# A helical minibinder on spore coat protein Z

The starting design is a 93-residue helical minibinder that lies across several strands and adjoining loops of spore coat protein Z from Bacillaceae. All structures and binding outcomes here are computed predictions, not measurements.

Target sequence: MAEITTGPFRAPANILGAPGVAPNFLIIVLKNPTNETQEVRVEVHECPGPNAPVIPPGARCATSAETVETLICNEIVLINSDRCRDVFVTVTAGNIYRVTISGDIDLKAEKVEVSVVGTDAQFRFHDPSMFFRHEDFIKVDDDDDDDDD

Starting binder: GLSPEEKKFYGSFSPEESQRQFDKLRELFGSLANYVREVKKEKGEDYEEDIERAEFILEVLRGIAKNYAPIFTEEQRKELENAAKEVQNLINQ

Predicted structure:
Amino acid sequence: MAEITTGPFRAPANILGAPGVAPNFLIIVLKNPTNETQEVRVEVHECPGPNAPVIPPGARCATSAETVETLICNEIVLINSDRCRDVFVTVTAGNIYRVTISGDIDLKAEKVEVSVVGTDAQFRFHDPSMFFRHEDFIKVDDDDDDDDD
Amino acid sequence: GLSPEEKKFYGSFSPEESQRQFDKLRELFGSLANYVREVKKEKGEDYEEDIERAEFILEVLRGIAKNYAPIFTEEQRKELENAAKEVQNLINQ
Repeated sequence: MAEITTGPFRAPANILGAPGVAPNFLIIVLKNPTNETQEVRVEVHECPGPNAPVIPPGARCATSAETVETLICNEIVLINSDRCRDVFVTVTAGNIYRVTISGDIDLKAEKVEVSVVGTDAQFRFHDPSMFFRHEDFIKVDDDDDDDDD
Repeated sequence: GLSPEEKKFYGSFSPEESQRQFDKLRELFGSLANYVREVKKEKGEDYEEDIERAEFILEVLRGIAKNYAPIFTEEQRKELENAAKEVQNLINQ
């Protein structure tokens, strides 16, 4: 029914405050606070990090070559009343990711609640650029809705 | 058996994408093995907690490897299982 997304974000070269420690996982944390069993679909897309463009002297911007987006996670998750579930996804530093969740979830968090964290390989460090609370998600737009033109 | 939807998802992986997923998992099992070796060598005051963390991560990696097994060759699947067994053996020492 509803579909929400983080939009694109980059896994940084290393976790802030932990030099030499790369992000290696996304953890999508889900909770069902309702009295009913709820179901969501968790999708994660990845783009390889593009090579930087050659920037001529004096240029203020340049555009990288495009890269191909790949769906790397596609999980249907059932969550019983008052339960939590995690979805673990491997990530590579430098790549671009997008987390999209659909089903019994919306921006008002009336059913399933979500957060996303990015961690290193041993789950010790979290990077703030890979952290999304439920309120950080945006709704995937419905083309029939023109009310904000 | 896999659902029709799961078959469609895993069937969409190119050989290059499958290889990248295999390489990433192999790397993570290796990183975990090194972590366990360091924990066993140091045997610090957090030893029990560190071993429990390693056991949890091993279970996560095994689960991911199992879910993605359809995109791997039989040789790749065996390499990942051997990597998982090596970590388990290190933990058990």

On binder helix 1, E5 forms a salt bridge with target R41, and F9 rests on the target strand from L71 to N74. Helix 2 runs past target T70, N24 and T90 toward Q122. Helix 3 covers the target's F25, F88 and F123, and its Y68 hydrogen-bonds to the backbone of target I72. Every mutation below is in the binder.

## The two central helices

The first candidate carries I57L/L61A on helix 3, where I57 contacts target Q122 and F123 and L61 contacts target F25. The binder is predicted to hold on far more loosely than the starting design, and no reliable pose emerges. Alanine probably leaves F25 uncovered, while leucine branches differently from isoleucine, but the two effects cannot be separated.

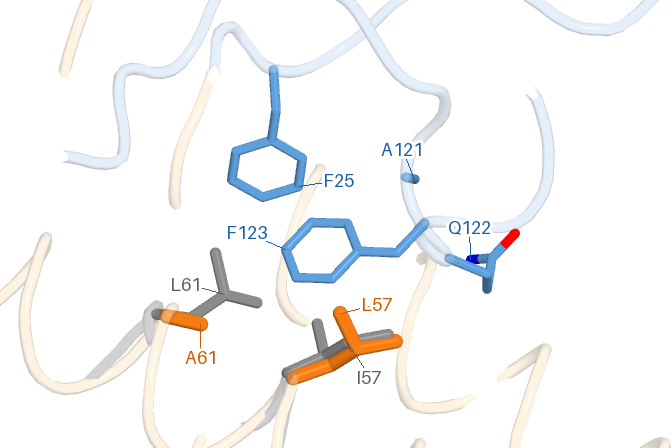
I57L/L61A laid onto the earlier pose near target F25, A121, Q122 and F123, with old side chains gray, new ones orange and target residues blue. The close-ups each come from a single predicted structure, whose polar contacts are dashed; the description keeps to bonds found in a majority of the models.

L61F alone puts an aromatic ring in place of the leucine against target F25. In a word, the prediction is worse, and by a wide margin. Again the binder finds no dependable placement. Phenylalanine is also hydrophobic, so the likely difficulty is its size and rigidity.

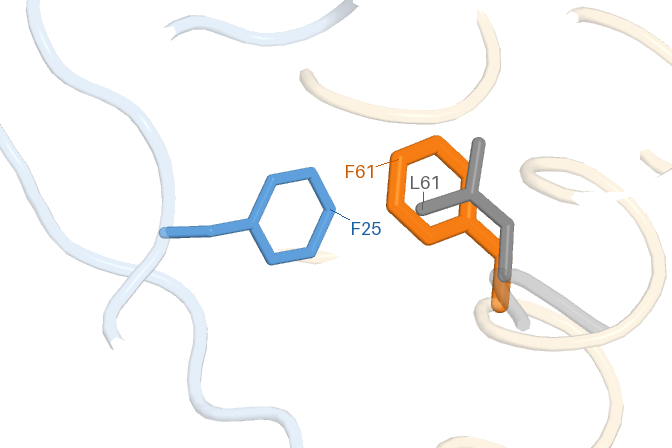
L61F beside target F25.

On helix 2, K24W replaces a lysine that hydrogen-bonds to target N24 and the backbone of target V91. The calculation suggests much poorer binding, with no trustworthy pose. Tryptophan probably cannot reproduce the bonds made by lysine's flexible, amine-tipped chain.

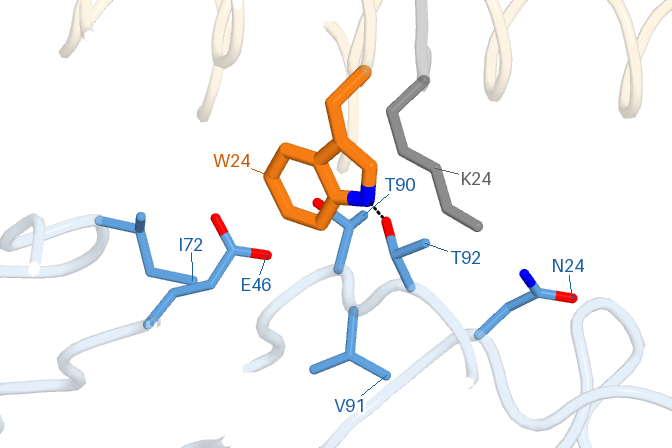
K24W among target N24, E46, I72, T90, V91 and T92.

S31L/I57V alters two residues at a target loop: S31 hydrogen-bonds to Q122, and I57 lies against Q122 and F123. The modelled association is strongly favored over that of the starting design, and this candidate becomes the best design so far. L31 now rests on target A121, while the smaller V57 keeps both of isoleucine's partners. A new nonpolar contact may outweigh an exposed hydrogen bond, or valine may let the loop sit more comfortably; neither mutation is tested alone.

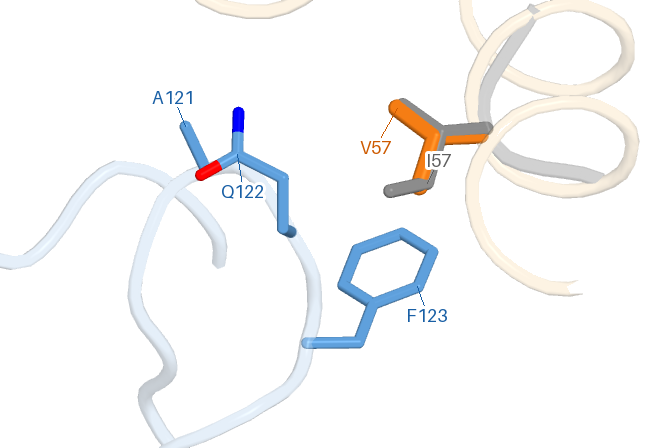
I57V against target A121, Q122 and F123.

## Helix 1 and the Q122 loop

E5Q removes the charge from the glutamate paired with target R41. The binder is expected to hold on about as tightly as the best design so far, and E5 stays. Glutamine only grazes R41, which suggests that the salt bridge contributes little, as is common where water competes for the charges.

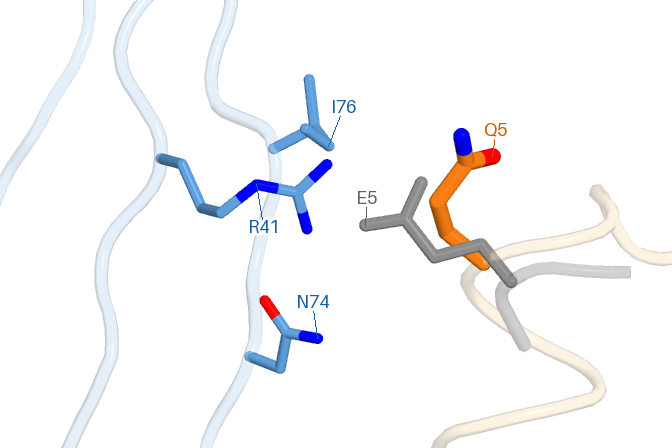
E5Q near target R41, N74 and I76.

L31M exchanges the leucine on target A121 for methionine. The predicted effect is neutral, so leucine is retained. Methionine reaches the same alanine, and either nonpolar chain appears adequate.

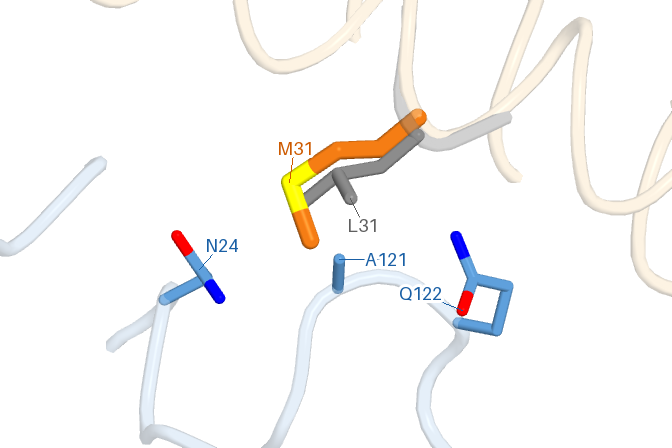
L31M beside target N24, A121 and Q122.

Y35H puts a smaller ring in place of the tyrosine lying against target Q122. The calculation suggests essentially unchanged binding, and the mutation is not adopted. Histidine keeps the contact, although binder R53 loses a hydrogen bond it makes to the Q122 backbone in the best design so far. A flat ring of either kind may be enough here.

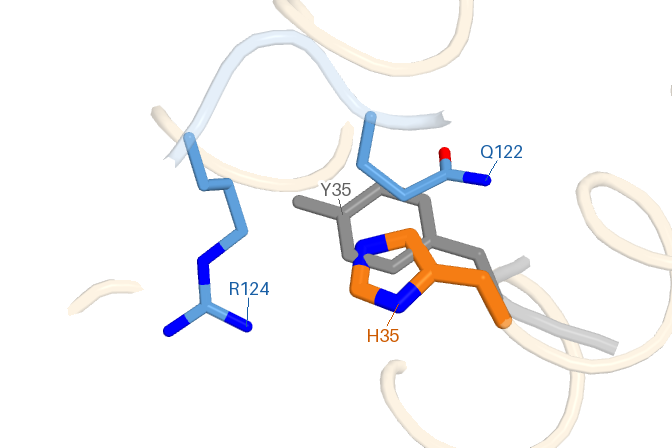
Y35H with target Q122 and R124.

## From I72 and T90 back to the loop

Q21M changes a helix 2 glutamine that only brushes target T90. The predicted association is favored over the best design so far, and M21 is carried forward with L31 and V57. Methionine lightly touches both T90 and target I72. Such marginal contacts do not fully explain the gain, though a nonpolar chain may be cheaper to bury there than an amide.

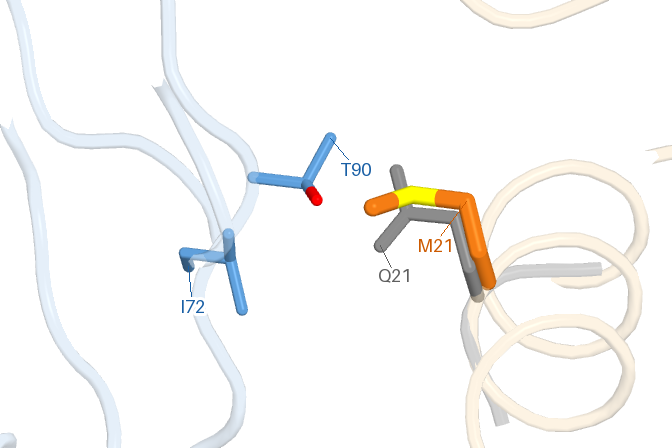
Q21M near target I72 and T90.

L25F/Y68M changes a leucine at the fringe of target T90 and the tyrosine bonded to the target I72 backbone. The binder is predicted to hold on more loosely than the best design so far, and both mutations are dropped. The new phenylalanine settles on T90, but methionine cannot make the hydrogen bond and scarcely reaches I72. Binder L28 also loses target F25, and binder L31 loses target A121. The missing bond, a displacement of helix 2, or both could be responsible.

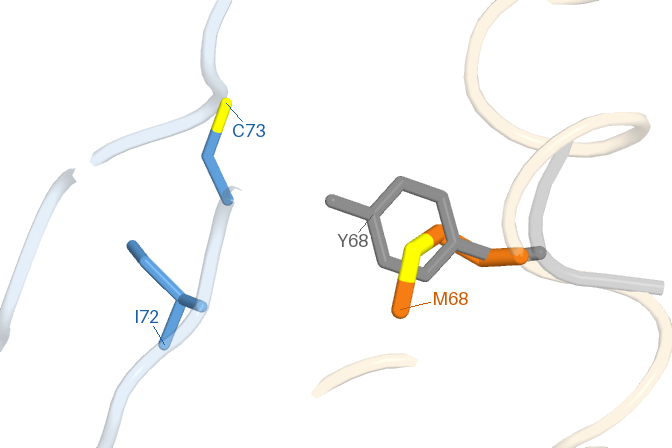
Y68M beside target I72 and C73.

Y35I replaces the ring on target Q122 with a branched aliphatic chain. The computed verdict is much worse, and tyrosine stays. Isoleucine still contacts Q122, but target F25 trades its contact with binder L28 for one with binder V57, hinting at a shifted fit. Since histidine is tolerated, this position may need a planar side chain, which can lie along a glutamine amide.

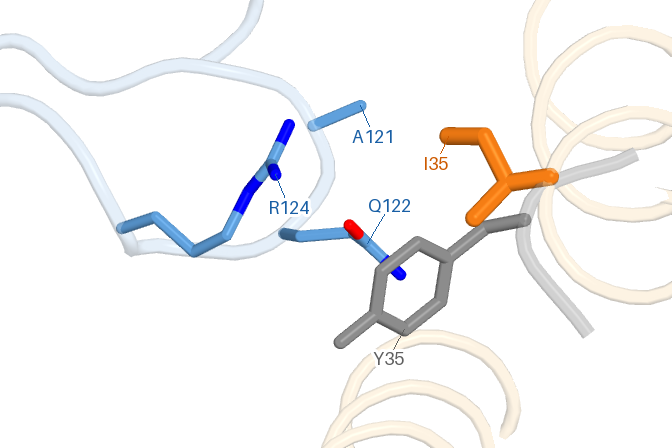
Y35I near target A121, Q122 and R124.

## Along helix 3 and beside it

I64L alters a residue in only light contact with target F25, F88 and T90. The calculation suggests similar binding, so isoleucine is kept. Leucine is just as loosely engaged, while binder K24 gains contact with T90 and binder L61 loses contact with F25. The position seems to have room for either isomer.

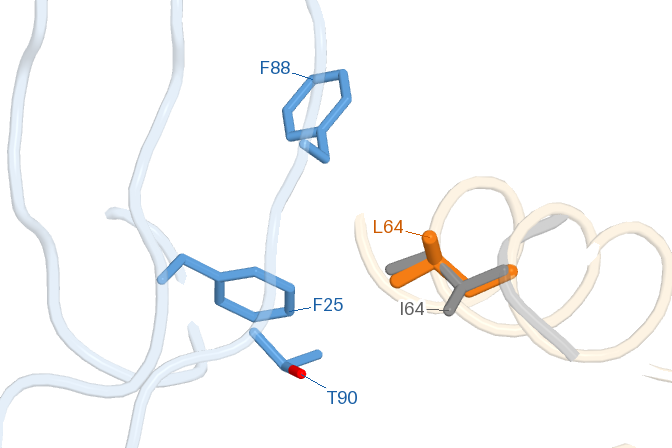
I64L facing target F25, F88 and T90.

V60W enlarges the valine seated on target F88 and F123. The modelled association is heavily disfavored relative to the best design so far, and the mutation is discarded. No convincing pose remains. Valine probably fills the available space already, so an indole ring would force the surfaces apart.

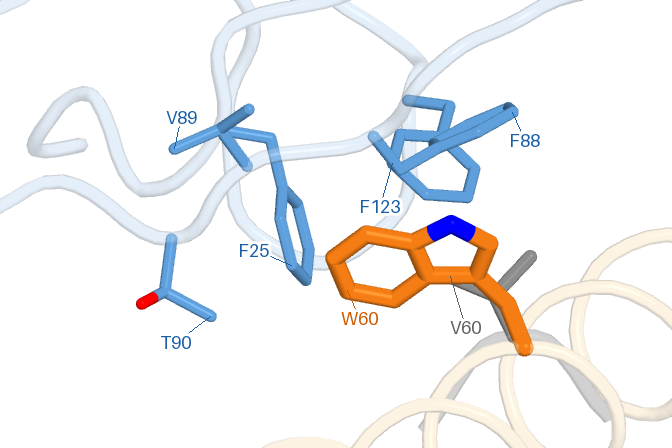
V60W among target F25, F88, V89, T90 and F123.

N34D/I64L pairs the earlier leucine substitution, near target F25, F88 and T90, with a change to an asparagine that has no lasting target contact. The binder is expected to hold on about as tightly as the best design so far, and neither mutation is kept. D34 also stays clear of the target, L64 remains marginal, and binder K24 again picks up T90. The added charge is presumably too remote to matter.

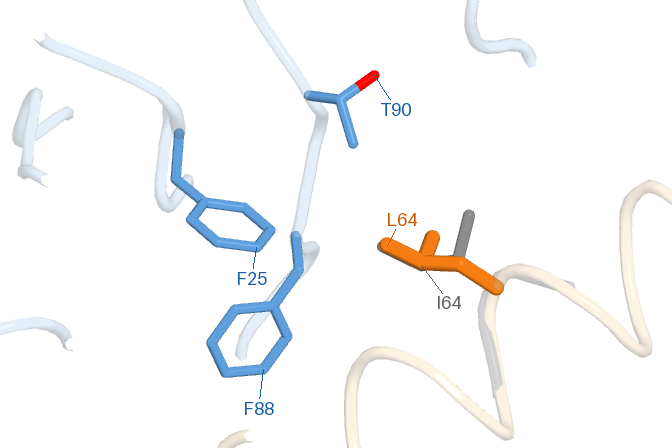
I64L near target F25, F88 and T90.

## Helix 2 and the outer positions

E17A/A84G shortens a glutamate that rests on target T70 and a helix 4 alanine away from the interface. The prediction comes out neutral, and the pair is set aside. A17 still touches T70, and G84 makes no steady contact. Binder F13 now meets target T70 and I72, and binder R20 forms a salt bridge with target E46, so neighbors may compensate for the shorter side chain.

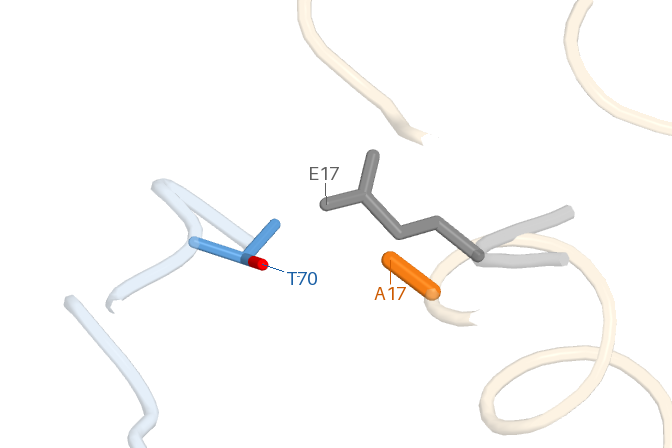
E17A beside target T70.

L28Y replaces the leucine nestled among target N24, F25 and T90. The calculation suggests far poorer binding, so leucine remains. The model cannot settle on a pose, plausibly because a long ring with a polar tip does not fit a site bounded by those neighbors.

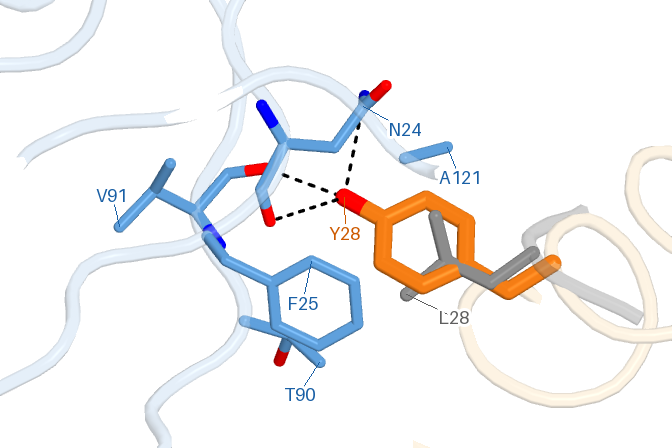
L28Y among target N24, F25, T90, V91 and A121.

I51M changes a helix 3 residue with no persistent target contact. The predicted association is on par with the best design so far, which stands. Methionine does not engage the target either, consistent with a position outside the interface.

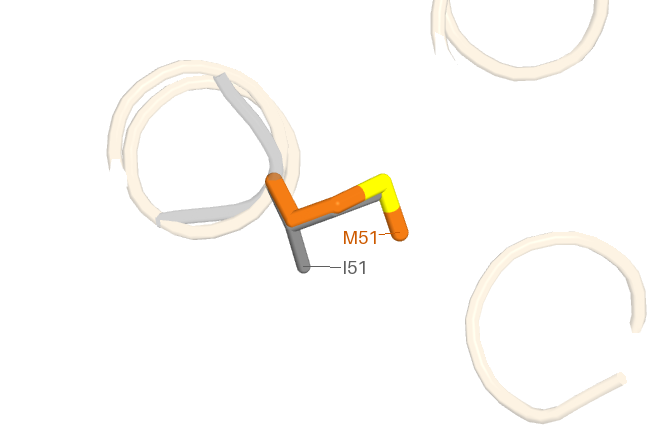
I51M, with no target residue close enough to be drawn.

K24A trims away the lysine bonded to target N24 and the V91 backbone. The binder is predicted to hold on far more loosely than the best design so far, and lysine is kept. Alanine makes no sustained contact. With a large and a small replacement both faring badly, the lysine's hydrogen bonds are the likeliest common loss.

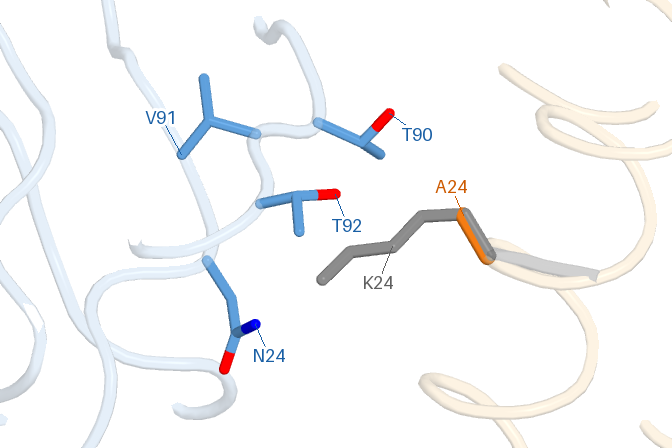
K24A near target N24, T90, V91 and T92.

## The complete interface

The best design overall carries Q21M/S31L/I57V. It has a confidently modelled interface and is predicted to bind far better than the start.

Final binder: GLSPEEKKFYGSFSPEESQRMFDKLRELFGLLANYVREVKKEKGEDYEEDIERAEFVLEVLRGIAKNYAPIFTEEQRKELENAAKEVQNLINQ

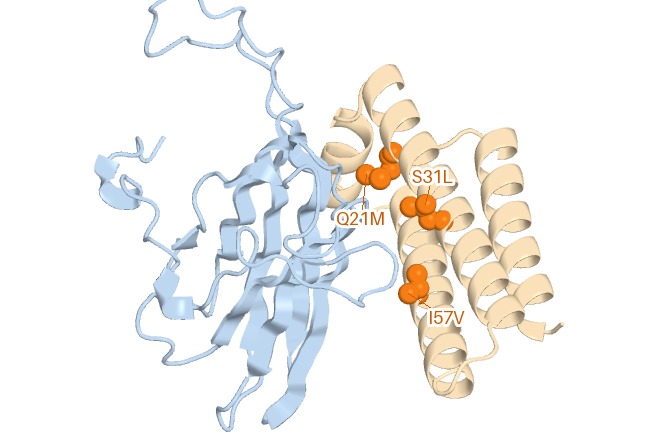
The final complex, with the target pale blue, the binder pale orange and the side chains that differ from the start as orange spheres.

The predictions favor modest aliphatic side chains on the target's hydrophobic patch: binder L28 and L61 at F25, and V60 at F88 and F123. They also favor the pairing of L31 on target A121 with V57 against Q122 and F123, with methionine an equal alternative at 31. Binder position 21 prefers methionine to glutamine, and position 35 does best with a flat ring against target Q122.

Among polar contacts, the clearest predicted need is binder K24, reaching target N24 and the V91 backbone. Binder Y68 is worth preserving on weaker evidence, while F9, R53 and F56 remain at the interface untested. Binder positions 5, 17, 34, 51, 64 and 84 tolerate the changes tried. The predictions argue most strongly against aromatic bulk at binder positions 28, 60 and 61, isoleucine at 35, and loss of the lysine at 24.